Engineer: The target is a DUF6894 domain-containing protein from Microvirga.

Target sequence: MRCYFNLIDGYERILDLDGIEVSDLEQARLQAIKAIEELLEEDEGISEDWHSWTLEVTNEDGKILFSIPLYGILH

Starting minibinder: SRDRREALRLVREALRLGLRRLEYGDREGYRIAQMAAIEYIKLNITGGNPEVAEEVIRKLREAVERLRRALREAEQ

The predicted pose of the binder on its target:
């Protein structure tokens, strides 16, 4: 299924207009967490600016399939 | 692969430069950093798929060049 990876920052939304094909939502969720962890480990400045961000993953109809608050990954 | 490494380089540069532009009050730079994070997540989920990596390179190369130019001008 095609999934869209949007970032939500308070009232602002950054929309993924292209999306990607995903065959396993749980695997995609785990890989998204891993990707975010890698970005935050490499640049501490990113973690300070991104506390309020949430990754919101939707299908083509805009239904939320899962979401990941980035502050939940930060330490 | 070569495209995956280049895509990752561009993502990291876009994040670094875009967040620095935010310190200058440039919200466009901040949005480019957000876009780069999204592209990295998608690239990772697809296992570095060459077609995804090439799209990331295409999207980010121009944006990174714009950010570099803007930062040089602001710091001079």
């Amino acid at each position: 299924m095609r999934c869209y990876f949007n970032l939500i920052d308070g009232y602002e939304r950054i929309l993924d207009l292209d999306g990607i094909e995903v065959s396993d939502l749980e695997q995609a969720r785990l890989q998204a967490i891993k990707a975010i962890e890698e970005l935050l480990e490499e640049d501490e400045g990113i973690s300070e600016d991104w506390h309020s961000w949430t990754l919101e993953v939707t299908n083509e109809d805009g239904k939320i399939l899962f979401s990941i608050p980035l502050y939940g990954i930060l330490h | 692969s070569r495209d995956r490494r280049e895509a990752l380089r561009l993502v990291r540069e876009a994040l670094r430069l875009g967040l620095r532009r935010l310190e200058y009050g440039d919200r466009e730079g901040y949005r480019i950093a957000q876009m780069a994070a999204i592209e990295y997540i998608k690239l990772n989920i697809t296992g570095g798929n060459p077609e995804v990596a090439e799209e990331v390179i295409r999207k980010l190369r121009e944006a990174v060049e714009r950010l570099r130019r803007a930062l040089r001008e602001a710091e001079q």

All structures and binding outcomes here are computed predictions, not measurements.

The first step pairs Gln34→Ile with Tyr40→Glu in the binder. Gln34 touches target Ile14 and Trp53, while Tyr40 rests on target Ala35 and Leu39 and hydrogen-bonds to Glu38. Is the pair beneficial?

Analyst: No, it is predicted to be inconsequential, so the start remains the parent, the design we build on. Ile34 adds target Leu7 and Trp50, while Glu40 puts a negative charge near target Glu38. A gain and a penalty may cancel.

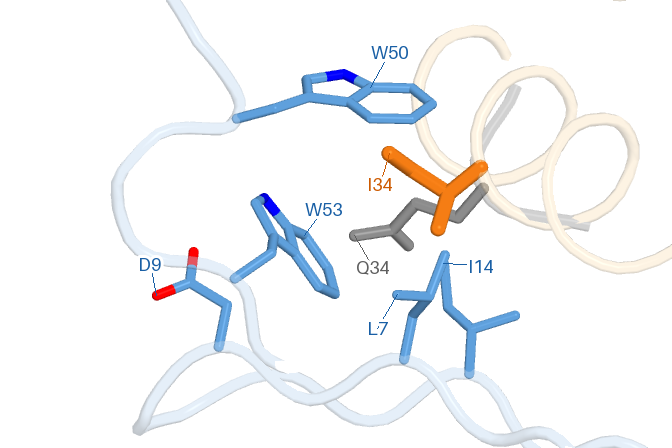
Gln34→Ile near target Leu7, Ile14, Trp50 and Trp53, with the old side chain gray, the new one orange and target residues blue. The close-ups each come from a single predicted structure, whose polar contacts are dashed; the description keeps to bonds found in a majority of the models.

Engineer: Binder Ile38 sits against target Phe5, Leu7, Ile14 and Asp16, and binder Lys59 forms a salt bridge with target Asp18. Do Ile38→Ala and Lys59→His strengthen the hold?

Analyst: No, predicted binding stays roughly where it is. Ala38 keeps only target Leu7, and His59 just grazes target Asp18. Neither original side chain seems essential, though new contacts from the binder's first helix may compensate.

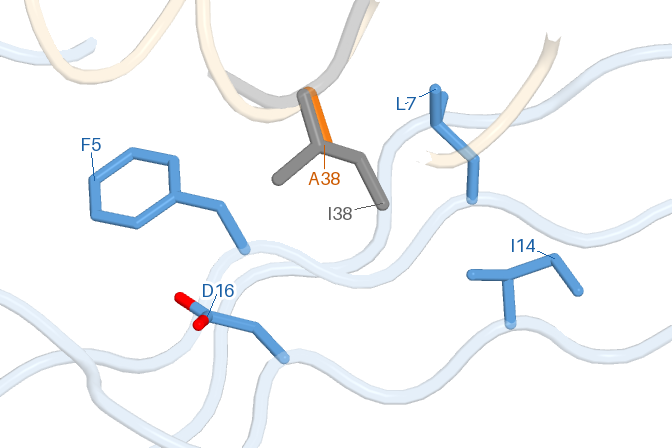
Ile38→Ala beside target Phe5, Leu7, Ile14 and Asp16.

Engineer: Asn44, on the binder's second helix, touches target Ala35. Does Asn44→Val give a stronger binder, a weaker one or no change?

Analyst: A stronger binder in the prediction, and it becomes the parent. Val44 lies against target Gln31 as well as Ala35, and binder Arg4 gains a salt bridge to target Glu38. A compact nonpolar group probably suits this face of the target's helix better than an amide.

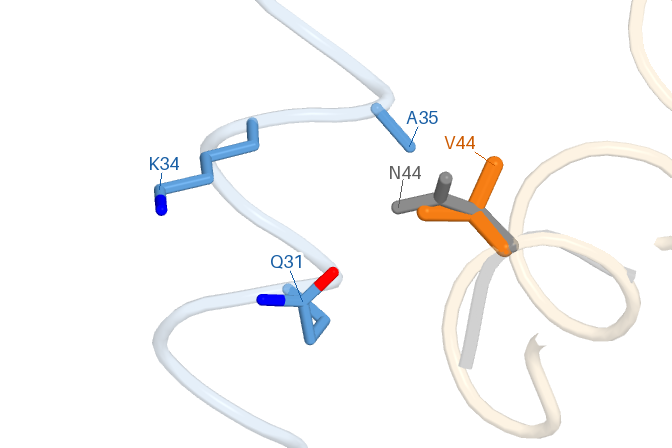
Asn44→Val with target Gln31, Lys34 and Ala35.

Engineer: Binder Arg31 leans on target Ile14. Is Arg31→Leu worth pursuing?

Analyst: No, it is predicted to bind worse. Leu31 still touches target Ile14, so the local contacts don't explain the drop. This position may prefer a polar side chain.

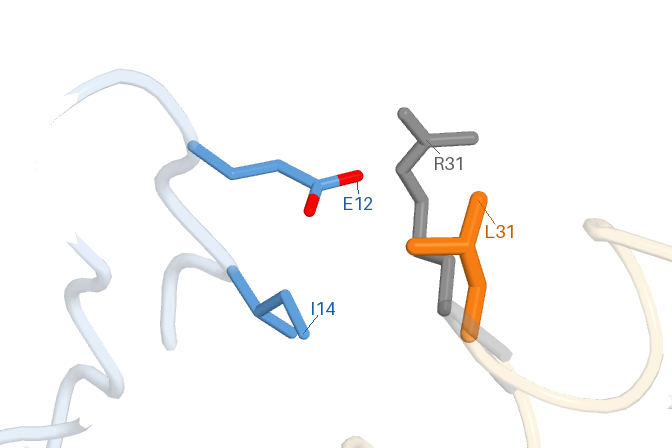
Arg31→Leu near target Glu12 and Ile14.

Engineer: In this parent, Ile38 contacts target Phe5, Leu7 and Ile14. Can Ile38→Phe be regarded as beneficial?

Analyst: No, it is predicted to be highly detrimental. The ring keeps target Leu7 and reaches Leu55, but leaves Phe5 and Ile14. Binder Arg27 also loses its salt bridge to target Glu12, suggesting that the extra bulk shifts the helix.

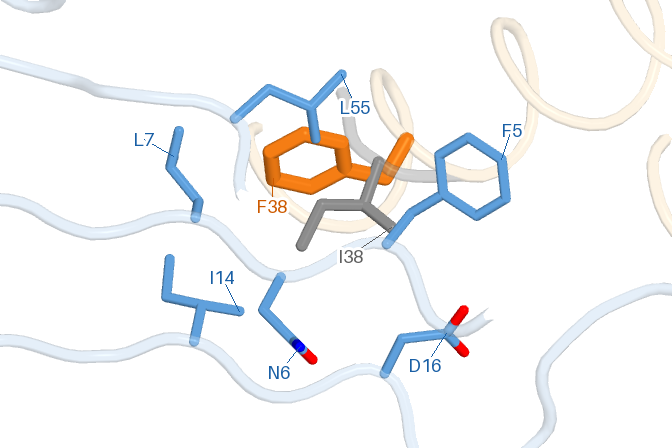
Ile38→Phe among target Phe5, Leu7, Ile14 and Leu55.

Engineer: Do Arg31→Met and Ala37→Tyr together tighten the binder's grip? Arg31 touches target Ile14, and Ala37 sits against target Trp50.

Analyst: No, modelled binding gets weaker. Met31 keeps target Ile14, and Tyr37 spreads across target Leu39, Ile46 and Trp50, where the binder's first helix loses contacts. Tyrosine may crowd that helix, but removing Arg31 could also be responsible.

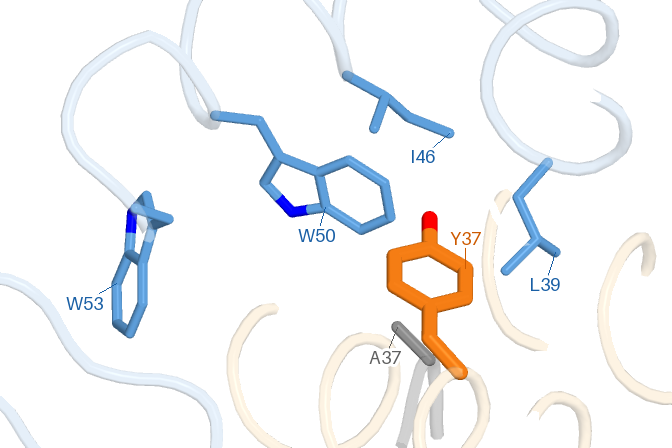
Ala37→Tyr with target Leu39, Ile46, Trp50 and Trp53.

Engineer: Binder Arg16 has no lasting contact with the target, while Ile45 nestles among target Phe5, Ile20, Ala28, Gln31 and Ala32. How would you sort Arg16→Ala plus Ile45→Phe: stronger, weaker or unchanged?

Analyst: Much weaker, by prediction. Phe45 keeps those neighbours and adds target Val22, yet binder Tyr30 loses target Asp9 and Trp53. The ring may be too large to let the helix settle, though its effect isn't separated from that of Arg16→Ala.

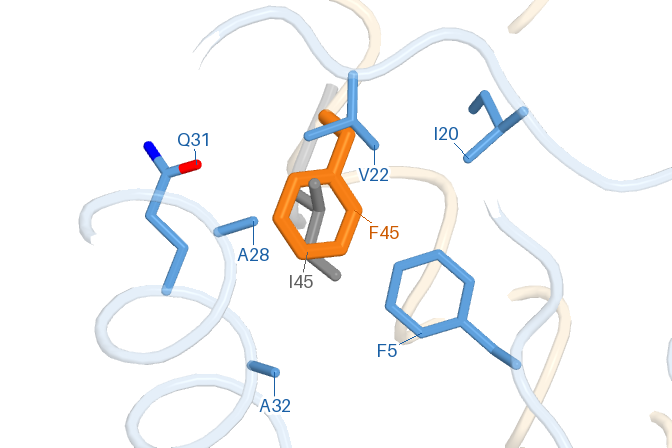
Ile45→Phe among target Phe5, Ile20, Val22, Ala28, Gln31 and Ala32.

Engineer: Leu15, on the binder's first helix, touches target Leu39 and Trp50. Is the Leu15→Gln variant worth following up?

Analyst: Not for binding, which is predicted to be about the same. Gln15 meets target Ile46 instead, so this position appears to accept a polar residue of similar size.

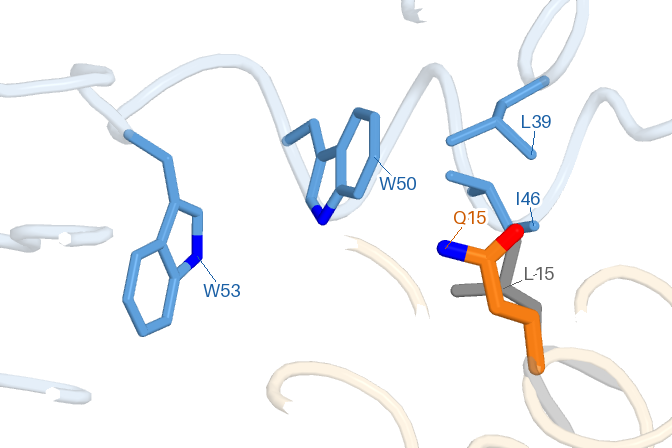
Leu15→Gln near target Leu39, Ile46 and Trp50.

Engineer: Binder Tyr30 hydrogen-bonds to target Asp9 and Trp53. Binder Lys42 lies along target Phe5 and Ile20 and forms a salt bridge with Asp16. Are Tyr30→Met and Lys42→Leu beneficial together?

Analyst: No, they are very detrimental to computed binding. Met30 touches target Asp49 and Trp53, and Leu42 keeps target Phe5 and Ile20, but the hydrogen bonds and salt bridge vanish. Losing those polar links is the likely cost, though either replacement could dominate.

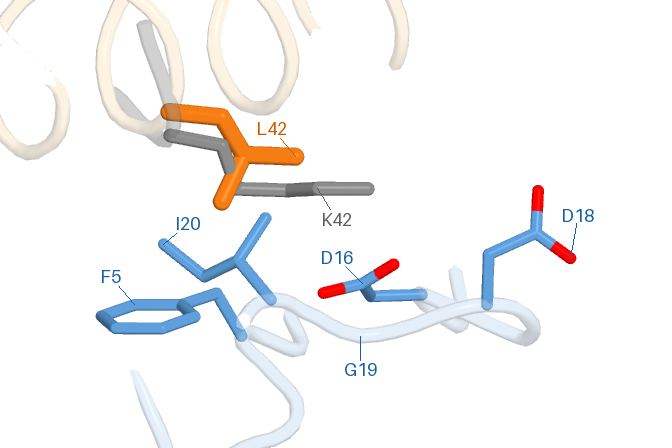
Lys42→Leu beside target Phe5, Asp16 and Ile20.

Engineer: Binder Ile41 meets Ala32 and Ile36 on the target's helix. Does Ile41→Leu strengthen binding?

Analyst: No, expected binding hardly moves. Leu41 touches target Ala35 and Leu55 instead, apparently trading one set of nonpolar contacts for a comparable one.

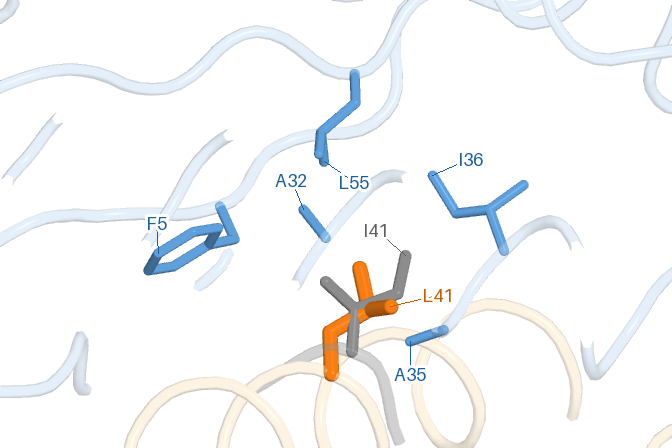
Ile41→Leu with target Ala32, Ala35, Ile36 and Leu55.

Engineer: Lys42→Arg keeps the binder's positive charge where lysine meets target Phe5, Asp16 and Ile20. Stronger, weaker or no change?

Analyst: A weaker binder, as modelled. Arg42 retains the salt bridge to target Asp16 and the contact with Ile20, but both it and binder Ile38 lose target Phe5. Charge alone seems insufficient, and lysine's slimmer end probably fits better than arginine's broad one.

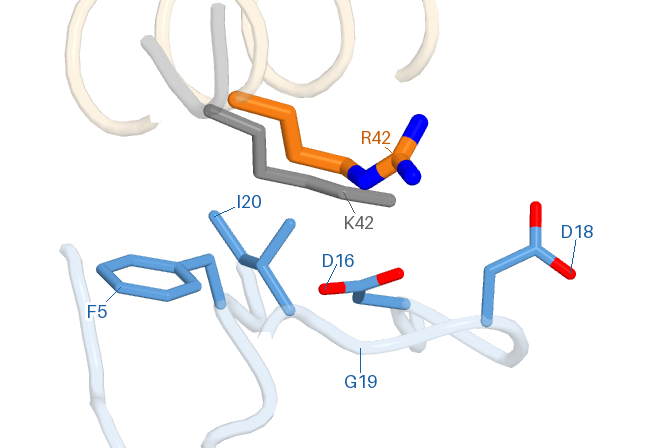
Lys42→Arg near target Phe5, Asp16 and Ile20.

Engineer: Is Ile38→Leu with Ile45→Met worth pursuing? Binder Ile38 covers Phe5, Leu7 and Ile14 on the target's strands, and Ile45 fills the space around target Phe5, Ile20, Ala28, Gln31 and Ala32.

Analyst: No, the pair is expected to bind worse. Leu38 loses target Phe5, and Met45 loses target Ile20 and Gln31. Both remain hydrophobic, so shape at one or both positions is the likelier problem.

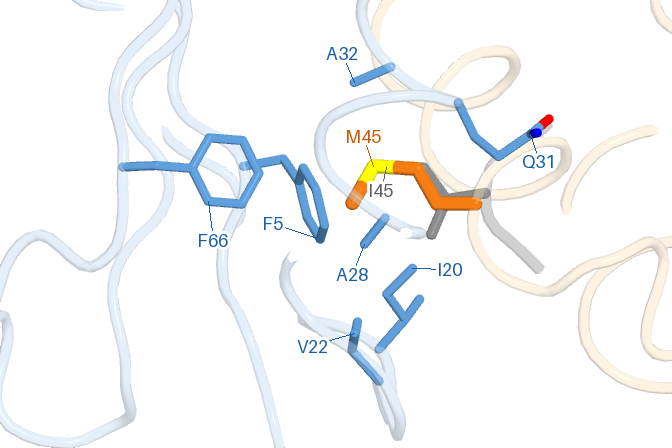
Ile45→Met among target Phe5, Ile20, Ala28, Gln31 and Ala32.

Engineer: Ile38→Val alone shortens the binder side chain facing target Phe5, Leu7 and Ile14. Is that beneficial?

Analyst: No, it is inconsequential in the prediction. Val38 gives up target Ile14 but keeps Phe5 and Leu7. Together with the alanine variant, this suggests that the site tolerates shrinking better than enlargement.

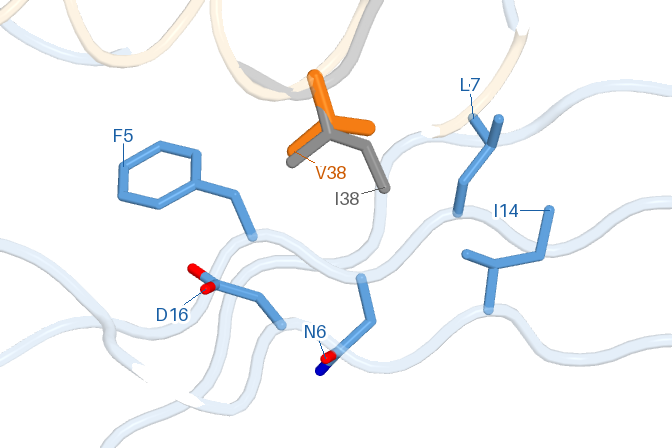
Ile38→Val beside target Phe5, Leu7 and Ile14.

Engineer: Binder Ile38 faces that same nonpolar patch, and Thr46 touches target Ile20. Do Ile38→Glu and Thr46→Trp strengthen the hold?

Analyst: No, predicted binding gets far weaker. Glu38 touches target Asn6, Leu7 and Ile14 and hydrogen-bonds to the Leu7 backbone, while Trp46 stays on target Ile20. Burying a charge is probably costly, though tryptophan's bulk may contribute.

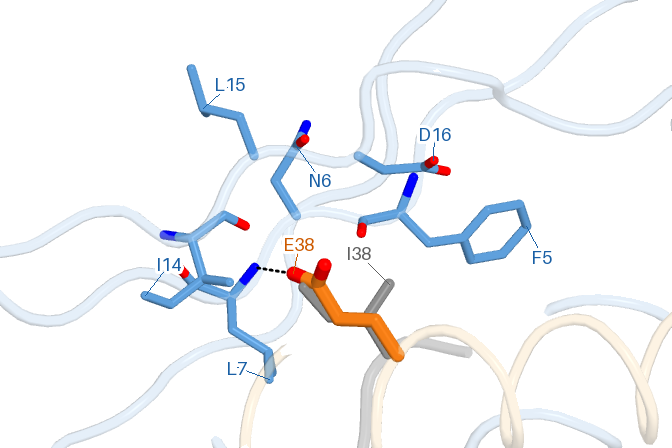
Ile38→Glu with target Phe5, Asn6, Leu7 and Ile14.

Engineer: Binder Leu43 makes no consistent contact, and Ile45 touches target Phe5, Ile20, Ala28, Gln31 and Ala32. Where does Leu43→Tyr with Ile45→Ala fall: stronger, weaker or unchanged?

Analyst: Stronger, by prediction, and it becomes the parent. Ala45 touches only target Phe5 and Ala28, and Tyr43 merely brushes target Ile20. Binder Tyr30 gives up its hydrogen bonds to target Asp9 and Trp53 and gains one to Asp49. The small alanine may let the helix seat better, but neither replacement is tested alone.

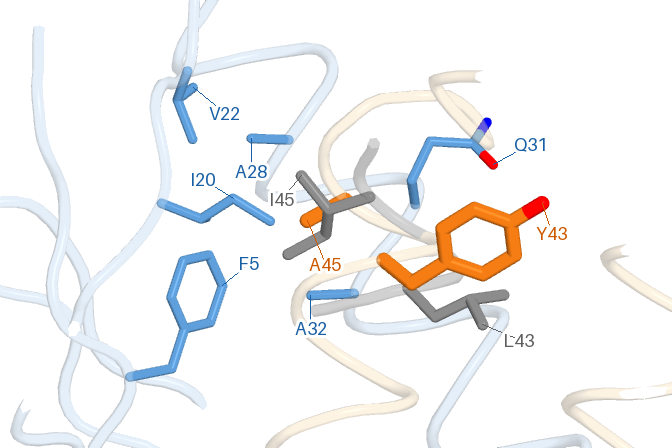
Ile45→Ala and Leu43→Tyr with target Phe5, Ile20, Ala28 and Ala32.

Engineer: Binder Arg27 and Arg31 now both form salt bridges with target Glu12, and Arg31 hydrogen-bonds to the backbone of target Arg13. Is Arg27→Glu with Arg31→Glu worth pursuing?

Analyst: Not for binding, which is computed to be essentially unchanged. Neither glutamate keeps a stable contact with the target. The lost bridges may be exposed to water and worth little, and position 31 at least remains polar.

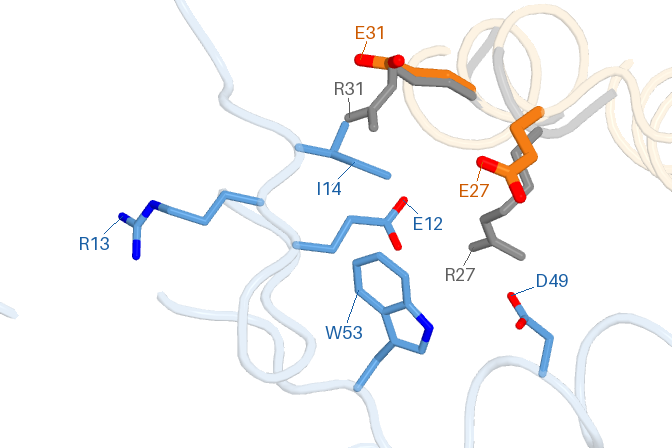
Arg27→Glu and Arg31→Glu with target Glu12, Arg13 and Ile14.

Engineer: Which design comes out best?

Analyst: The one carrying Leu43→Tyr, Asn44→Val and Ile45→Ala. It is predicted to bind far better than the start, with a confidently modelled interface.

Final sequence: SRDRREALRLVREALRLGLRRLEYGDREGYRIAQMAAIEYIKYVATGGNPEVAEEVIRKLREAVERLRRALREAEQ

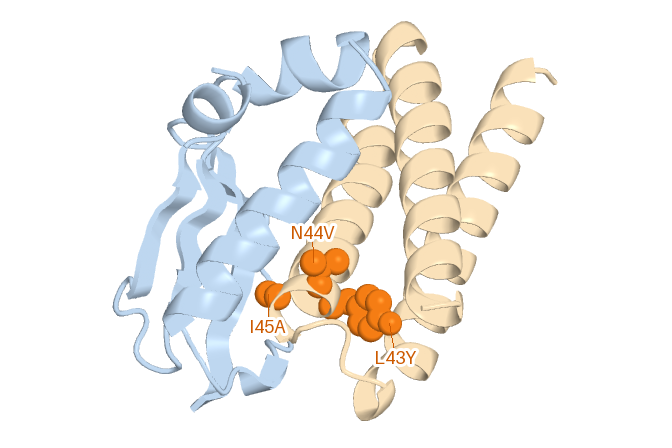
The final complex, with the target pale blue, the binder pale orange and the side chains that differ from the start as orange spheres.

Engineer: What does this target want from a binder?

Analyst: The predictions favor a second helix that lays modest nonpolar side chains against the target's strands and helix. That means isoleucine or valine at binder position 38, facing target Phe5 and Leu7, and isoleucine or leucine at 41. They favor valine at 44, against target Gln31 and Ala35, and alanine at 45, at least alongside tyrosine at 43. Lysine suits 42, where it both pairs with target Asp16 and lies on Phe5. The salt bridges from binder positions 27, 31 and 59 appear dispensable.

They disfavor phenylalanine at binder position 38, arginine at 42 and leucine at 31. Paired replacements also argue, less certainly, against a charge at 38, larger residues at 37, 45 or 46, and stripping the polar groups from 30 and 42 together. On this surface, fit seems to matter more than how many residues a side chain reaches.